The starting design is a minibinder of 85 residues, a small helical bundle, and it is modelled against a DUF3368 domain-containing protein from Chloroflexota. The question throughout is which changes to the binder make that modelled pairing better.

The target, as modelled: MSVVSNAGPLIALGTINQLHLLHVLYESVLIPPTVLIETTRRDNEIARQIKTSTWLQVRAPQDNAEVERLRFWLDAGESEALVLARELGATLLIDERRGRTIAETYNVPITGTVGILIAAKQNGNLETITPLLDEMMRTGVRLSQRLYNTARKIVGESQELG
The starting binder: DDDDLIFKKALQRLINKILFFASDDDDMSEEEQLEDLKEIAKKIGKKLKDPKQRQKFRDLIKKLDESEDAEEAIDAVTEFIRKNR

In silico complex, binder last:
Amino acid sequence: MSVVSNAGPLIALGTINQLHLLHVLYESVLIPPTVLIETTRRDNEIARQIKTSTWLQVRAPQDNAEVERLRFWLDAGESEALVLARELGATLLIDERRGRTIAETYNVPITGTVGILIAAKQNGNLETITPLLDEMMRTGVRLSQRLYNTARKIVGESQELG
Amino acid sequence: DDDDLIFKKALQRLINKILFFASDDDDMSEEEQLEDLKEIAKKIGKKLKDPKQRQKFRDLIKKLDESEDAEEAIDAVTEFIRKNR
Repeated sequence: MSVVSNAGPLIALGTINQLHLLHVLYESVLIPPTVLIETTRRDNEIARQIKTSTWLQVRAPQDNAEVERLRFWLDAGESEALVLARELGATLLIDERRGRTIAETYNVPITGTVGILIAAKQNGNLETITPLLDEMMRTGVRLSQRLYNTARKIVGESQELG
Repeated sequence: DDDDLIFKKALQRLINKILFFASDDDDMSEEEQLEDLKEIAKKIGKKLKDPKQRQKFRDLIKKLDESEDAEEAIDAVTEFIRKNR
């Protein structure tokens, strides 16, 4: 099973020090060149984590015409990631709504950052996800209250008064 | 075995769908969310080969048809996921 990641989820996972979960869950983890540039442009901790993650493969999509057509709706990283995922028959890791909608039109399977955390718990790689969700919010990774509550219900970590 | 792997992927697809509903605050009405969830459950169920697993999805679809709003439907899917993983 392969996954192609957009920049946002890499940054989110890196911010909570869980980037390694991608390597645990997937046989191959790929990013387009634009995503590599976007996530390593600044000399910061996220860039260091990505650069030292030797299991990340950088690969450009082949269908440049389709990438260019998608640029009408999506940024460069998203367009490259979606086309690459389609070419490889891989899952697309993306949190952005428009990218998710277009990927569904292309019949590209999608997941998001929170989906990675849930999959990791279900696979036995995480005991709980709630502390990681809390850390996402504390460190400024955007996470709606509805998404937080829904994720916890799915994995049986919700607190109910009752 | 192959049937169990297919079923596990089906559950993951349902999970990702309800997570996407939860992350998109403003664009889809509750009625649209409910209809979309029913449609995806039907598509997934048709791809299952094992009759028992197909029946589990038919039972889920029946519960979704009985649901009055998206919150009830999400709860039904969440319970289905918990019981079948």

The binder lays its first helix along the target and supports it with its last helix, helix 4. On helix 1, Ile15, Ile18 and Leu19 form a greasy stripe against target residues Val114, Ile118, Leu147, Ala151 and Ile154. Further along, the side chain of Asn16 hydrogen-bonds to target Thr111 and to the backbone of target Ile110, while Phe20 lies against target Arg100, Ile110 and Thr111. Ala22 sits near the end of the helix, where its backbone hydrogen-bonds to target Ser144. Charge pairs frame the contact: binder Lys17 with target Glu104, binder Asp27 with target Arg97, and binder Asp75 on helix 4 with target Lys153.

Structures and outcomes alike are computed, not measured: each effect comes from comparing how a structure prediction model scores the interfaces. Whether any of these designs really binds is unknown. In each round, substitutions are made in the best design so far, called the baseline, which at first is the starting design.

Problem: Ser23 is a small polar residue at the end of helix 1. What does a large aromatic ring do there, in the substitution S23F?

Solution: S23F is predicted to destabilize the complex, so the baseline stays as it is. Ser23 only grazes target Arg100, Ser144 and Leu147. Phe23 makes fuller contact with target Asp95 and Leu147, but Ala22 loses its touch on target Thr150 and Asp27 loses its salt bridge with target Arg97. A likely reason is that the bulky ring disturbs good neighbouring contacts.

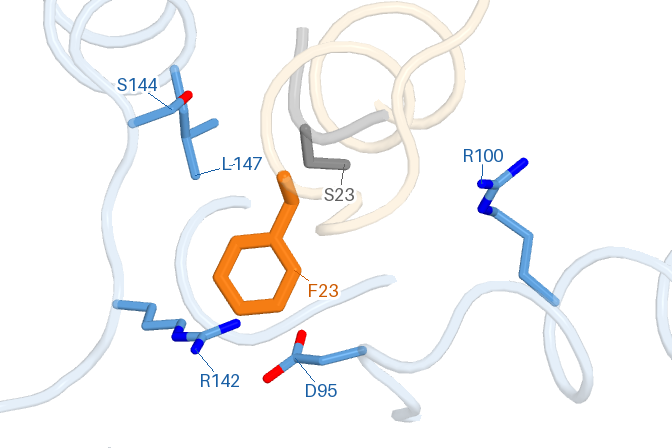
Close-up of S23F, with the old side chain in gray, the new one in orange and target residues Asp95, Arg100, Arg142, Ser144 and Leu147 in blue. Here and below, any dashes link polar atoms that lie close in one sampled model; some don't hold up in repeat predictions, and the text doesn't count them.

Problem: Ile18 lies in the middle of helix 1. How much does its side chain matter, if I18G removes it altogether?

Solution: The modelled interface deteriorates greatly with I18G, and the baseline is unchanged. Ile18 rests against target Ile154, one greasy side chain against another; Gly18 has nothing to offer in its place. The Asp27 salt bridge with target Arg97 disappears too, although Met28 picks up contact with that arginine. The lost nonpolar bulk probably accounts for at least part of the drop.

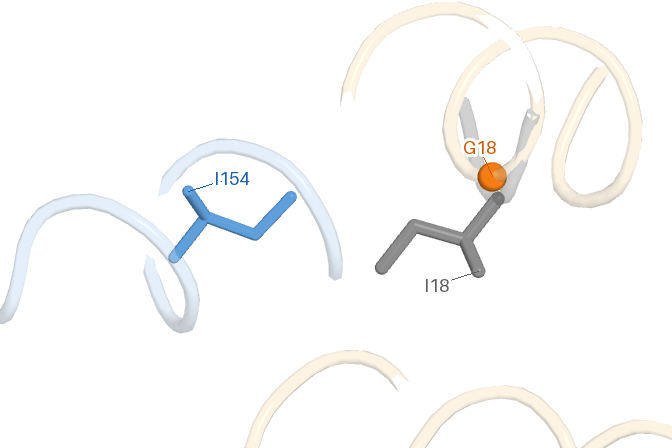
Close-up of I18G beside target residue Ile154.

Problem: Two substitutions, I15T and L19Q, make the greasy face of helix 1 more polar, while R85F puts an aromatic ring at the binder's last residue. What is the combined effect?

Solution: Predicted affinity is lower for the trio, and the baseline holds. Thr15 keeps target Ile118 but gives up Ile154. Gln19 loses Ile118 and Ala151, retains Val114 and Leu147, and adds a hydrogen bond to the backbone of target Gly115. Phe85 gains contact with target Gln122, and binder Glu71 forms a salt bridge with target Arg146. Polar side chains probably suit this nonpolar patch poorly, though the round cannot say which substitution does the harm.

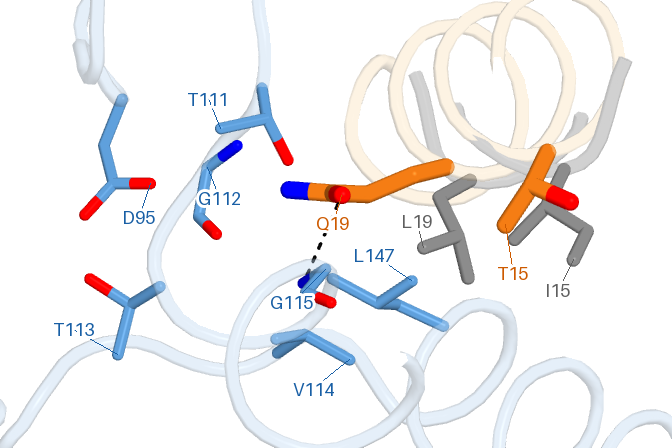
Close-up of I15T and L19Q, with target residues Asp95, Thr111, Gly112, Thr113, Val114, Gly115 and Leu147.

Problem: Q12D and N16P alter helix 1, one adding a negative charge and the other removing a polar side chain, and I81L reshapes a greasy residue on helix 4. Where does the balance fall?

Solution: The three together leave the predicted strength about where it was, and the baseline is kept. Pro16 still touches target Thr111 but loses both of Asn16's hydrogen bonds. Asp12 brushes only target Gln122, where Gln12 also reached Gly115 and Ala119. On the other side of the ledger, Leu81 now rests on target Ile154, and Glu71 pairs with target Arg146. Gains and losses may cancel, but the substitutions were not separated.

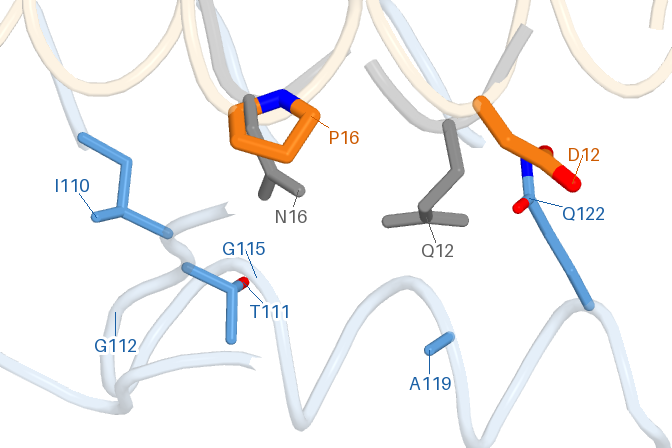
Close-up of Q12D and N16P, with target residues Ile110, Thr111, Gly112, Gly115, Ala119 and Gln122.

Problem: This round keeps the greasy stripe greasy but changes its shapes, with I15F and L19I, and adds a ring that carries a hydroxyl, S23Y. Does the surface accept the new shapes?

Solution: The set is predicted to destabilize the complex strongly, so the baseline remains the starting design. Phe15 still meets target Ile118 and Ile154, and Tyr23 gains a hydrogen bond to target Asp95 along with contact to Leu147. Ile19, however, keeps only Leu147 of Leu19's four partners, Asn16 loses its contacts with target Thr111, and Ala22 loses Thr150. Altered size and shape along the helix may spoil the fit; no single substitution can be blamed.

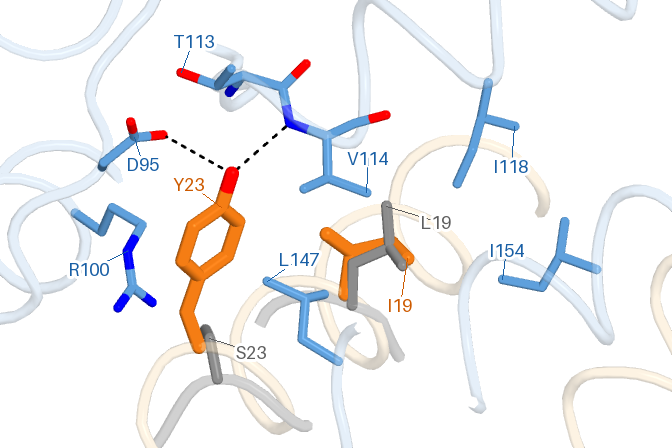
Close-up of L19I and S23Y, with target residues Asp95, Arg100, Thr113, Val114, Ile118, Leu147 and Ile154.

Problem: Ala22, near the end of helix 1, is small. What if A22L makes it larger and greasier?

Solution: A22L is predicted to stabilize the complex, and it becomes the new baseline. Residue 22 keeps the same partners: its backbone still hydrogen-bonds to target Ser144, and its side chain still meets Arg146, Leu147 and Thr150. Around it, Gln12 gains a hydrogen bond to the backbone of target Gly115 and Ile81 settles on Ile154, while Asp75 loses its salt bridge with Lys153. More nonpolar surface at this spot may help, though the shifts elsewhere could contribute.

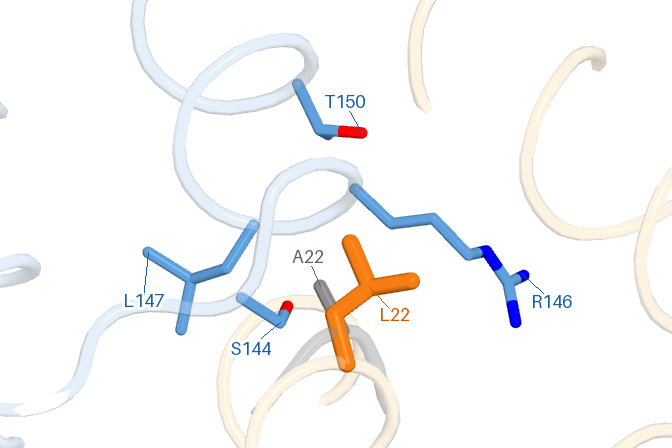
Close-up of A22L, with target residues Ser144, Arg146, Leu147 and Thr150.

Problem: Starting now from the Leu22 baseline, I18D puts a charge in the middle of helix 1, L22I changes the shape of the new side chain, and D24Y replaces an acid with a ring in the loop that follows. Can the interface absorb all three?

Solution: Predicted affinity is much lower, and the Leu22 design remains the baseline. Before the change, Ile18 lightly touches target Thr150 and Ile154, Leu22 is well seated, and Asp24 lies against target Arg97. Afterwards the model does not place the binder reliably, so no new contacts can be read. A charge at position 18, close to nonpolar Ile154, is a plausible culprit, but the round does not isolate it.

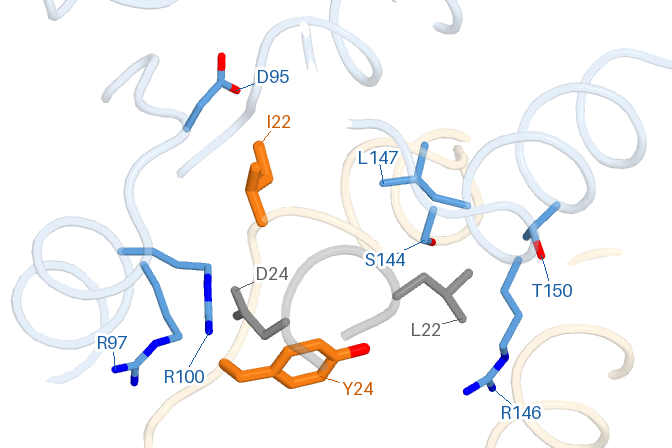
Close-up of L22I and D24Y, the variant laid onto the earlier design's pose, with target residues Asp95, Arg97, Arg100, Ser144, Arg146, Leu147 and Thr150.

Problem: D26T removes a charge from the loop after helix 1, S67A trims a polar group from another loop, and T78V makes a helix 4 residue fully nonpolar. What do they do together?

Solution: The modelled interface improves, and all three substitutions enter the baseline. Thr26 now grazes target Arg97, and Ala67, like Ser67 before it, has no steady contact with the target. Val78 keeps Lys153 and exchanges Thr150 for Ile154, a greasy partner that may suit valine better than threonine. Arg85 also gains a hydrogen bond to the backbone of target Val155, while Ile81 moves off Ile154. The credit belongs to the group, not to any one member.

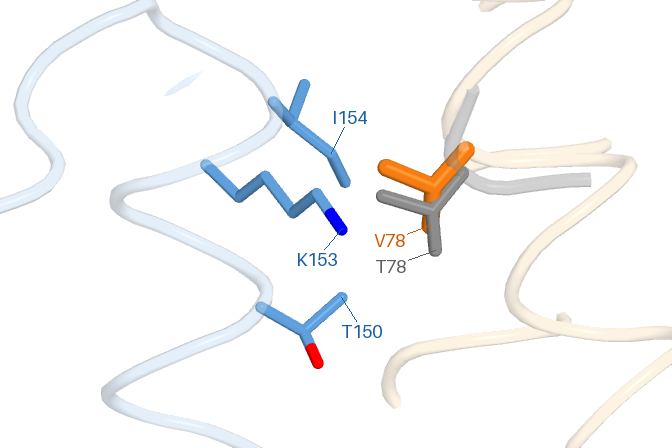
Close-up of T78V, with target residues Thr150, Lys153 and Ile154.

Problem: Phe20 is the large ring on helix 1. Is the ring needed, or will the small side chain of F20A do?

Solution: F20A is predicted to destabilize the complex, and the baseline is retained. Phe20 covers target Arg100, Ile110 and Thr111; Ala20 reaches only Arg100. Gln12 also loses its hydrogen bond to the backbone of Gly115, and a new touch between Arg85 and target Val155 does not make up the difference. The simplest inference is that alanine is too small to fill the space the ring occupied.

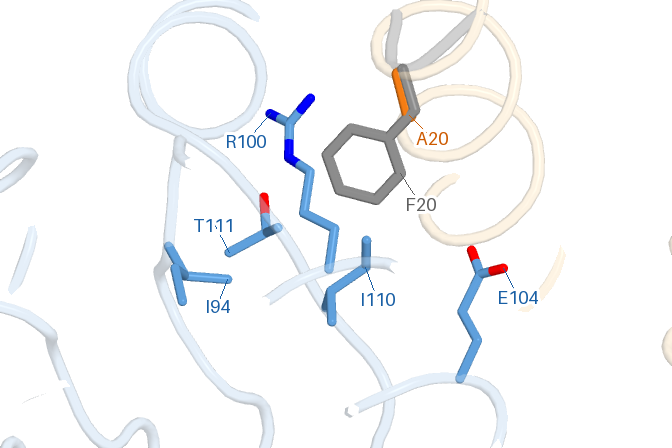
Close-up of F20A, with target residues Ile94, Arg100, Glu104, Ile110 and Thr111.

Problem: Glu71 is an acid on helix 4 that faces target Arg146. What follows if E71L makes it greasy?

Solution: The modelled interface deteriorates, so Glu71 stays in the baseline. The contacts hardly show why, since both side chains only skim target Arg146 and nothing else changes noticeably. A nonpolar side chain may simply be less at home than a polar one beside a charged arginine.

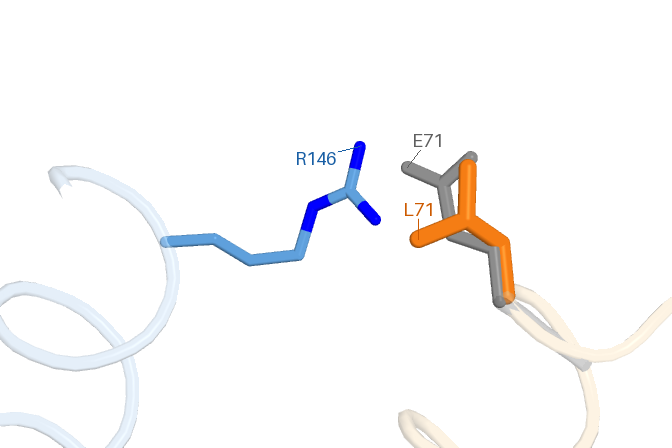
Close-up of E71L beside target residue Arg146.

Problem: Ile74 sits one turn along helix 4 from position 71. Does I74A, which keeps the site nonpolar but shrinks it, change anything?

Solution: With I74A, predicted affinity is lower, and the baseline does not move. Ile74 has only a light touch on target Arg146, and Ala74 loses even that. Arg85 also drops its hydrogen bond to the backbone of target Val155. Lost side-chain size is a reasonable explanation, if a tentative one for so slender a contact.

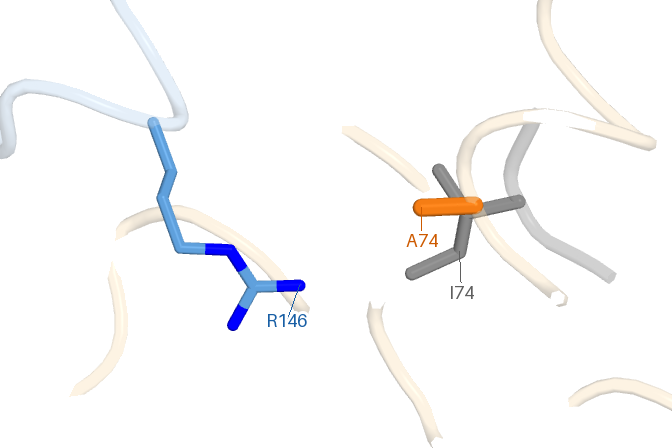
Close-up of I74A beside target residue Arg146.

Problem: Asn16 on helix 1 is polar, and N16Q keeps the same chemical group on a longer side chain. Is the extra length harmless?

Solution: N16Q is predicted to destabilize the complex, and the baseline keeps Asn16. Gln16 still hydrogen-bonds to target Thr111 and rests against it, but loses the bond to the backbone of Ile110. Nearby, Lys9 leaves target Met1, and Gln12 trades its bond to the Gly115 backbone for one to Gln122. The missing bond is an uncertain explanation, because N16P gave up both bonds, in mixed company, at no overall cost. The added length may matter more.

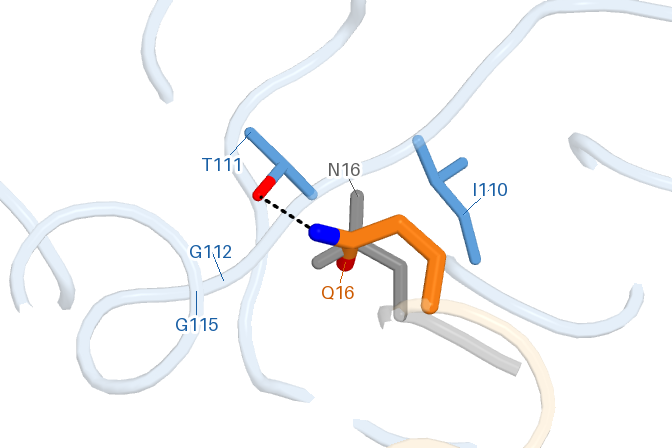
Close-up of N16Q, with target residues Ile110, Thr111, Gly112 and Gly115.

Problem: Back at position 71 on helix 4, E71D keeps the negative charge on a shorter side chain. How does it compare with Glu71?

Solution: E71D brings essentially no predicted change, and the baseline keeps Glu71. Asp71 forms a salt bridge with target Arg146, where Glu71 merely skims it. Opposite charges suit each other, yet this pairing adds little by the model's reckoning, perhaps because the site is already polar enough with either acid.

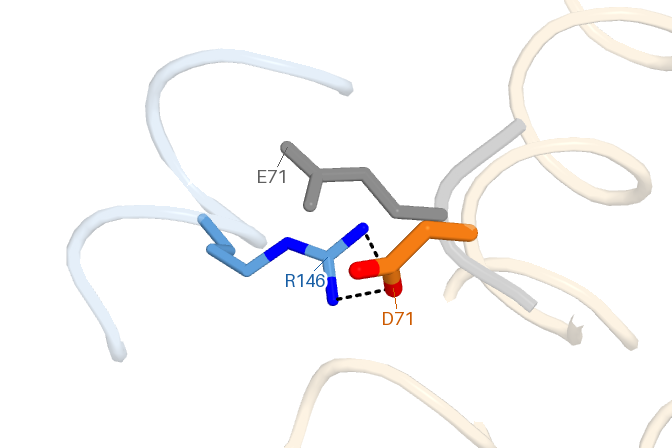
Close-up of E71D beside target residue Arg146.

Problem: Lys9, early in helix 1, reaches the target's first residue. What is that long side chain worth, judged by K9A?

Solution: The predicted strength is about the same after K9A, and the baseline is left alone. Lys9 lies against target Met1, and Ala9 has no steady contact with the target at all. Losing the contact costs little in the model, so it probably contributes little.

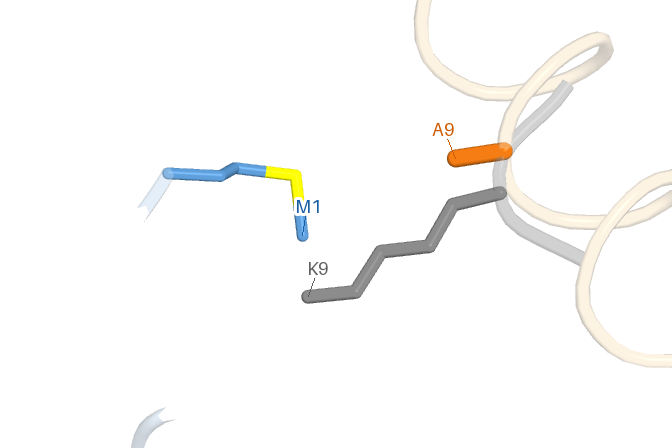
Close-up of K9A beside target residue Met1.

Problem: Position 71 faces a positively charged target residue. What happens when E71R reverses the binder's own charge there?

Solution: E71R leaves the modelled interface roughly level, and the baseline stands. Arg71 sits close to target Arg146, like charge near like charge, but it also makes broader contact with that residue than Glu71 does. That contact may offset the repulsion. Charge sign alone therefore does not decide this position.

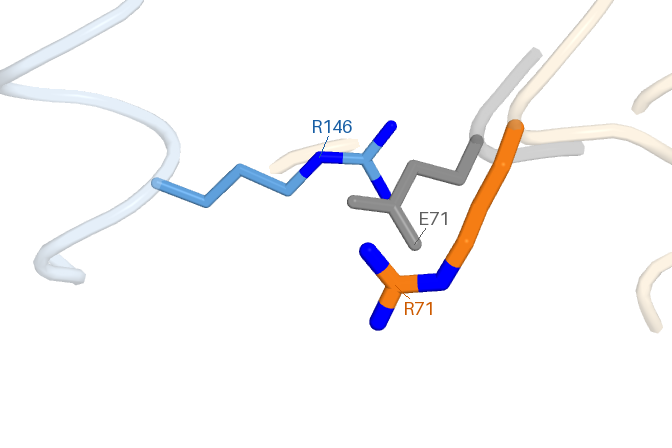
Close-up of E71R beside target residue Arg146.

Problem: N16I returns to position 16 on helix 1 and swaps the polar side chain for a greasy one. Can it stand in for asparagine?

Solution: N16I is predicted to perform about as well as the baseline, which is kept. Both of Asn16's hydrogen bonds go, as do Lys9's contact with target Met1 and Gln12's bond to the Gly115 backbone. In return, Ile16 rests on target Ile110 as well as Thr111. Nonpolar contact with Ile110 may pay for the lost polar bonds.

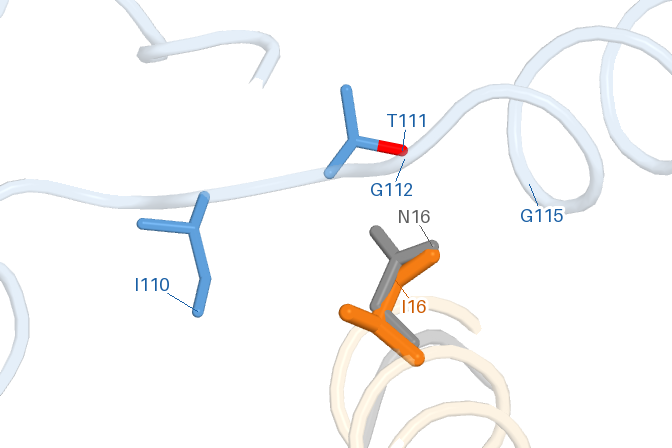
Close-up of N16I, with target residues Ile110, Thr111, Gly112 and Gly115.

Problem: The baseline still carries Leu22 near the end of helix 1. With the other accepted substitutions now in place, what does L22A do?

Solution: L22A is predicted to stabilize the complex, and it becomes the new baseline. Ala22 keeps its backbone hydrogen bond to target Ser144 and its contact with Arg146 and Thr150, and adds a backbone-to-backbone hydrogen bond with Leu147. Asp24 forms a salt bridge with Arg146, and Leu19 regains Ala151. Gln12 and Arg85 each lose a hydrogen bond to the target's backbone. The smaller side chain may let its neighbours sit closer. Since A22L also helped earlier, the better choice seems to depend on the surroundings.

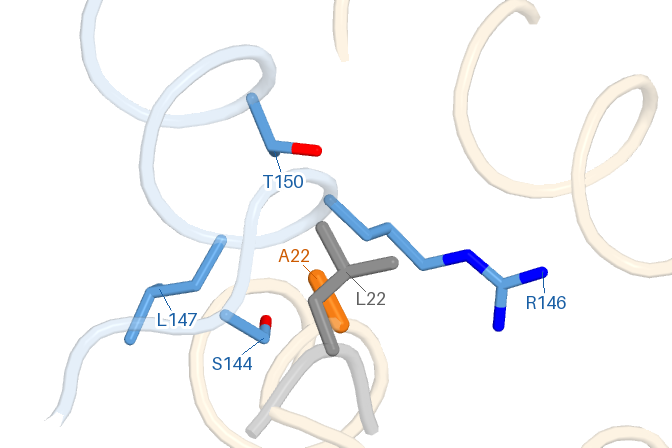
Close-up of L22A, with target residues Ser144, Arg146, Leu147 and Thr150.

Problem: D27S removes an acid from the loop after helix 1, A70N adds a polar group on helix 4, and R82F replaces a charged residue on helix 4 with a ring. What is the joint result?

Solution: The group is predicted to destabilize the complex strongly, so the Ala22 baseline survives. Asp27 had a salt bridge with target Arg97, whereas Ser27 only grazes Thr101. Arg82 had a hydrogen bond to the backbone of Lys153, whereas Phe82 rests on Gly156. Asn70 finds no steady partner, and Asn16 loses its hold on Ile110. Loss of the charge pair at position 27 probably contributes, but the shares cannot be divided.

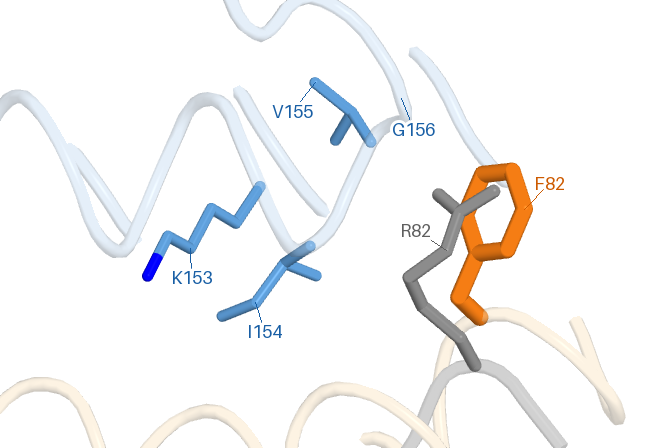
Close-up of R82F, with target residues Lys153, Ile154, Val155 and Gly156.

The best design overall is the one created by L22A. It is predicted to be far better than the start, from which it differs only by D26T, S67A and T78V, since position 22 has returned to alanine.

The final binder: DDDDLIFKKALQRLINKILFFASDDTDMSEEEQLEDLKEIAKKIGKKLKDPKQRQKFRDLIKKLDEAEDAEEAIDAVVEFIRKNR

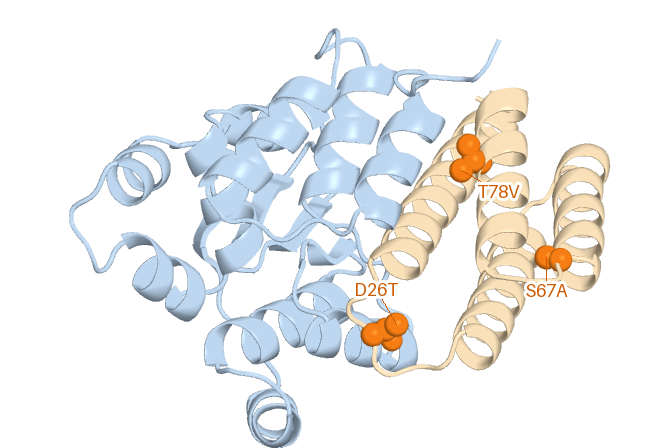
The whole final complex, with the target in pale blue, the binder in pale orange, and the side chains that differ from the start as orange spheres.

What does this target want from a binder? The predictions favor a nonpolar stripe on helix 1 facing target Val114, Ile118, Leu147, Ala151 and Ile154. Ile18 has the clearest support, since glycine alone is very costly there. Ile15 and Leu19 look worth keeping too, though they were changed only in company. Position 20 favors a large aromatic ring over alanine, and position 74 favors isoleucine over alanine.

Position 16 is more forgiving: asparagine and isoleucine rate alike, proline passes in a mixed set, and glutamine does worse. Position 22 accepts alanine or leucine, depending on its surroundings. Position 23 is better small than as phenylalanine. On helix 4, position 71 tolerates either charge but not leucine, and Val78 belongs to a favorable set without having been tested alone. Lys9 appears dispensable.

Around the rim, the final model pairs binder Asp24 with target Arg146, Asp27 with Arg97, Lys17 with Glu104 and Asp75 with Lys153. Keeping acids near the target's arginines is sensible, although the evidence for positions 24 and 27 comes from combined changes. The predictions advise against emptying the greasy stripe or putting polar groups into it, against crowding the end of helix 1 with rings, and against assuming that every new contact brings a gain.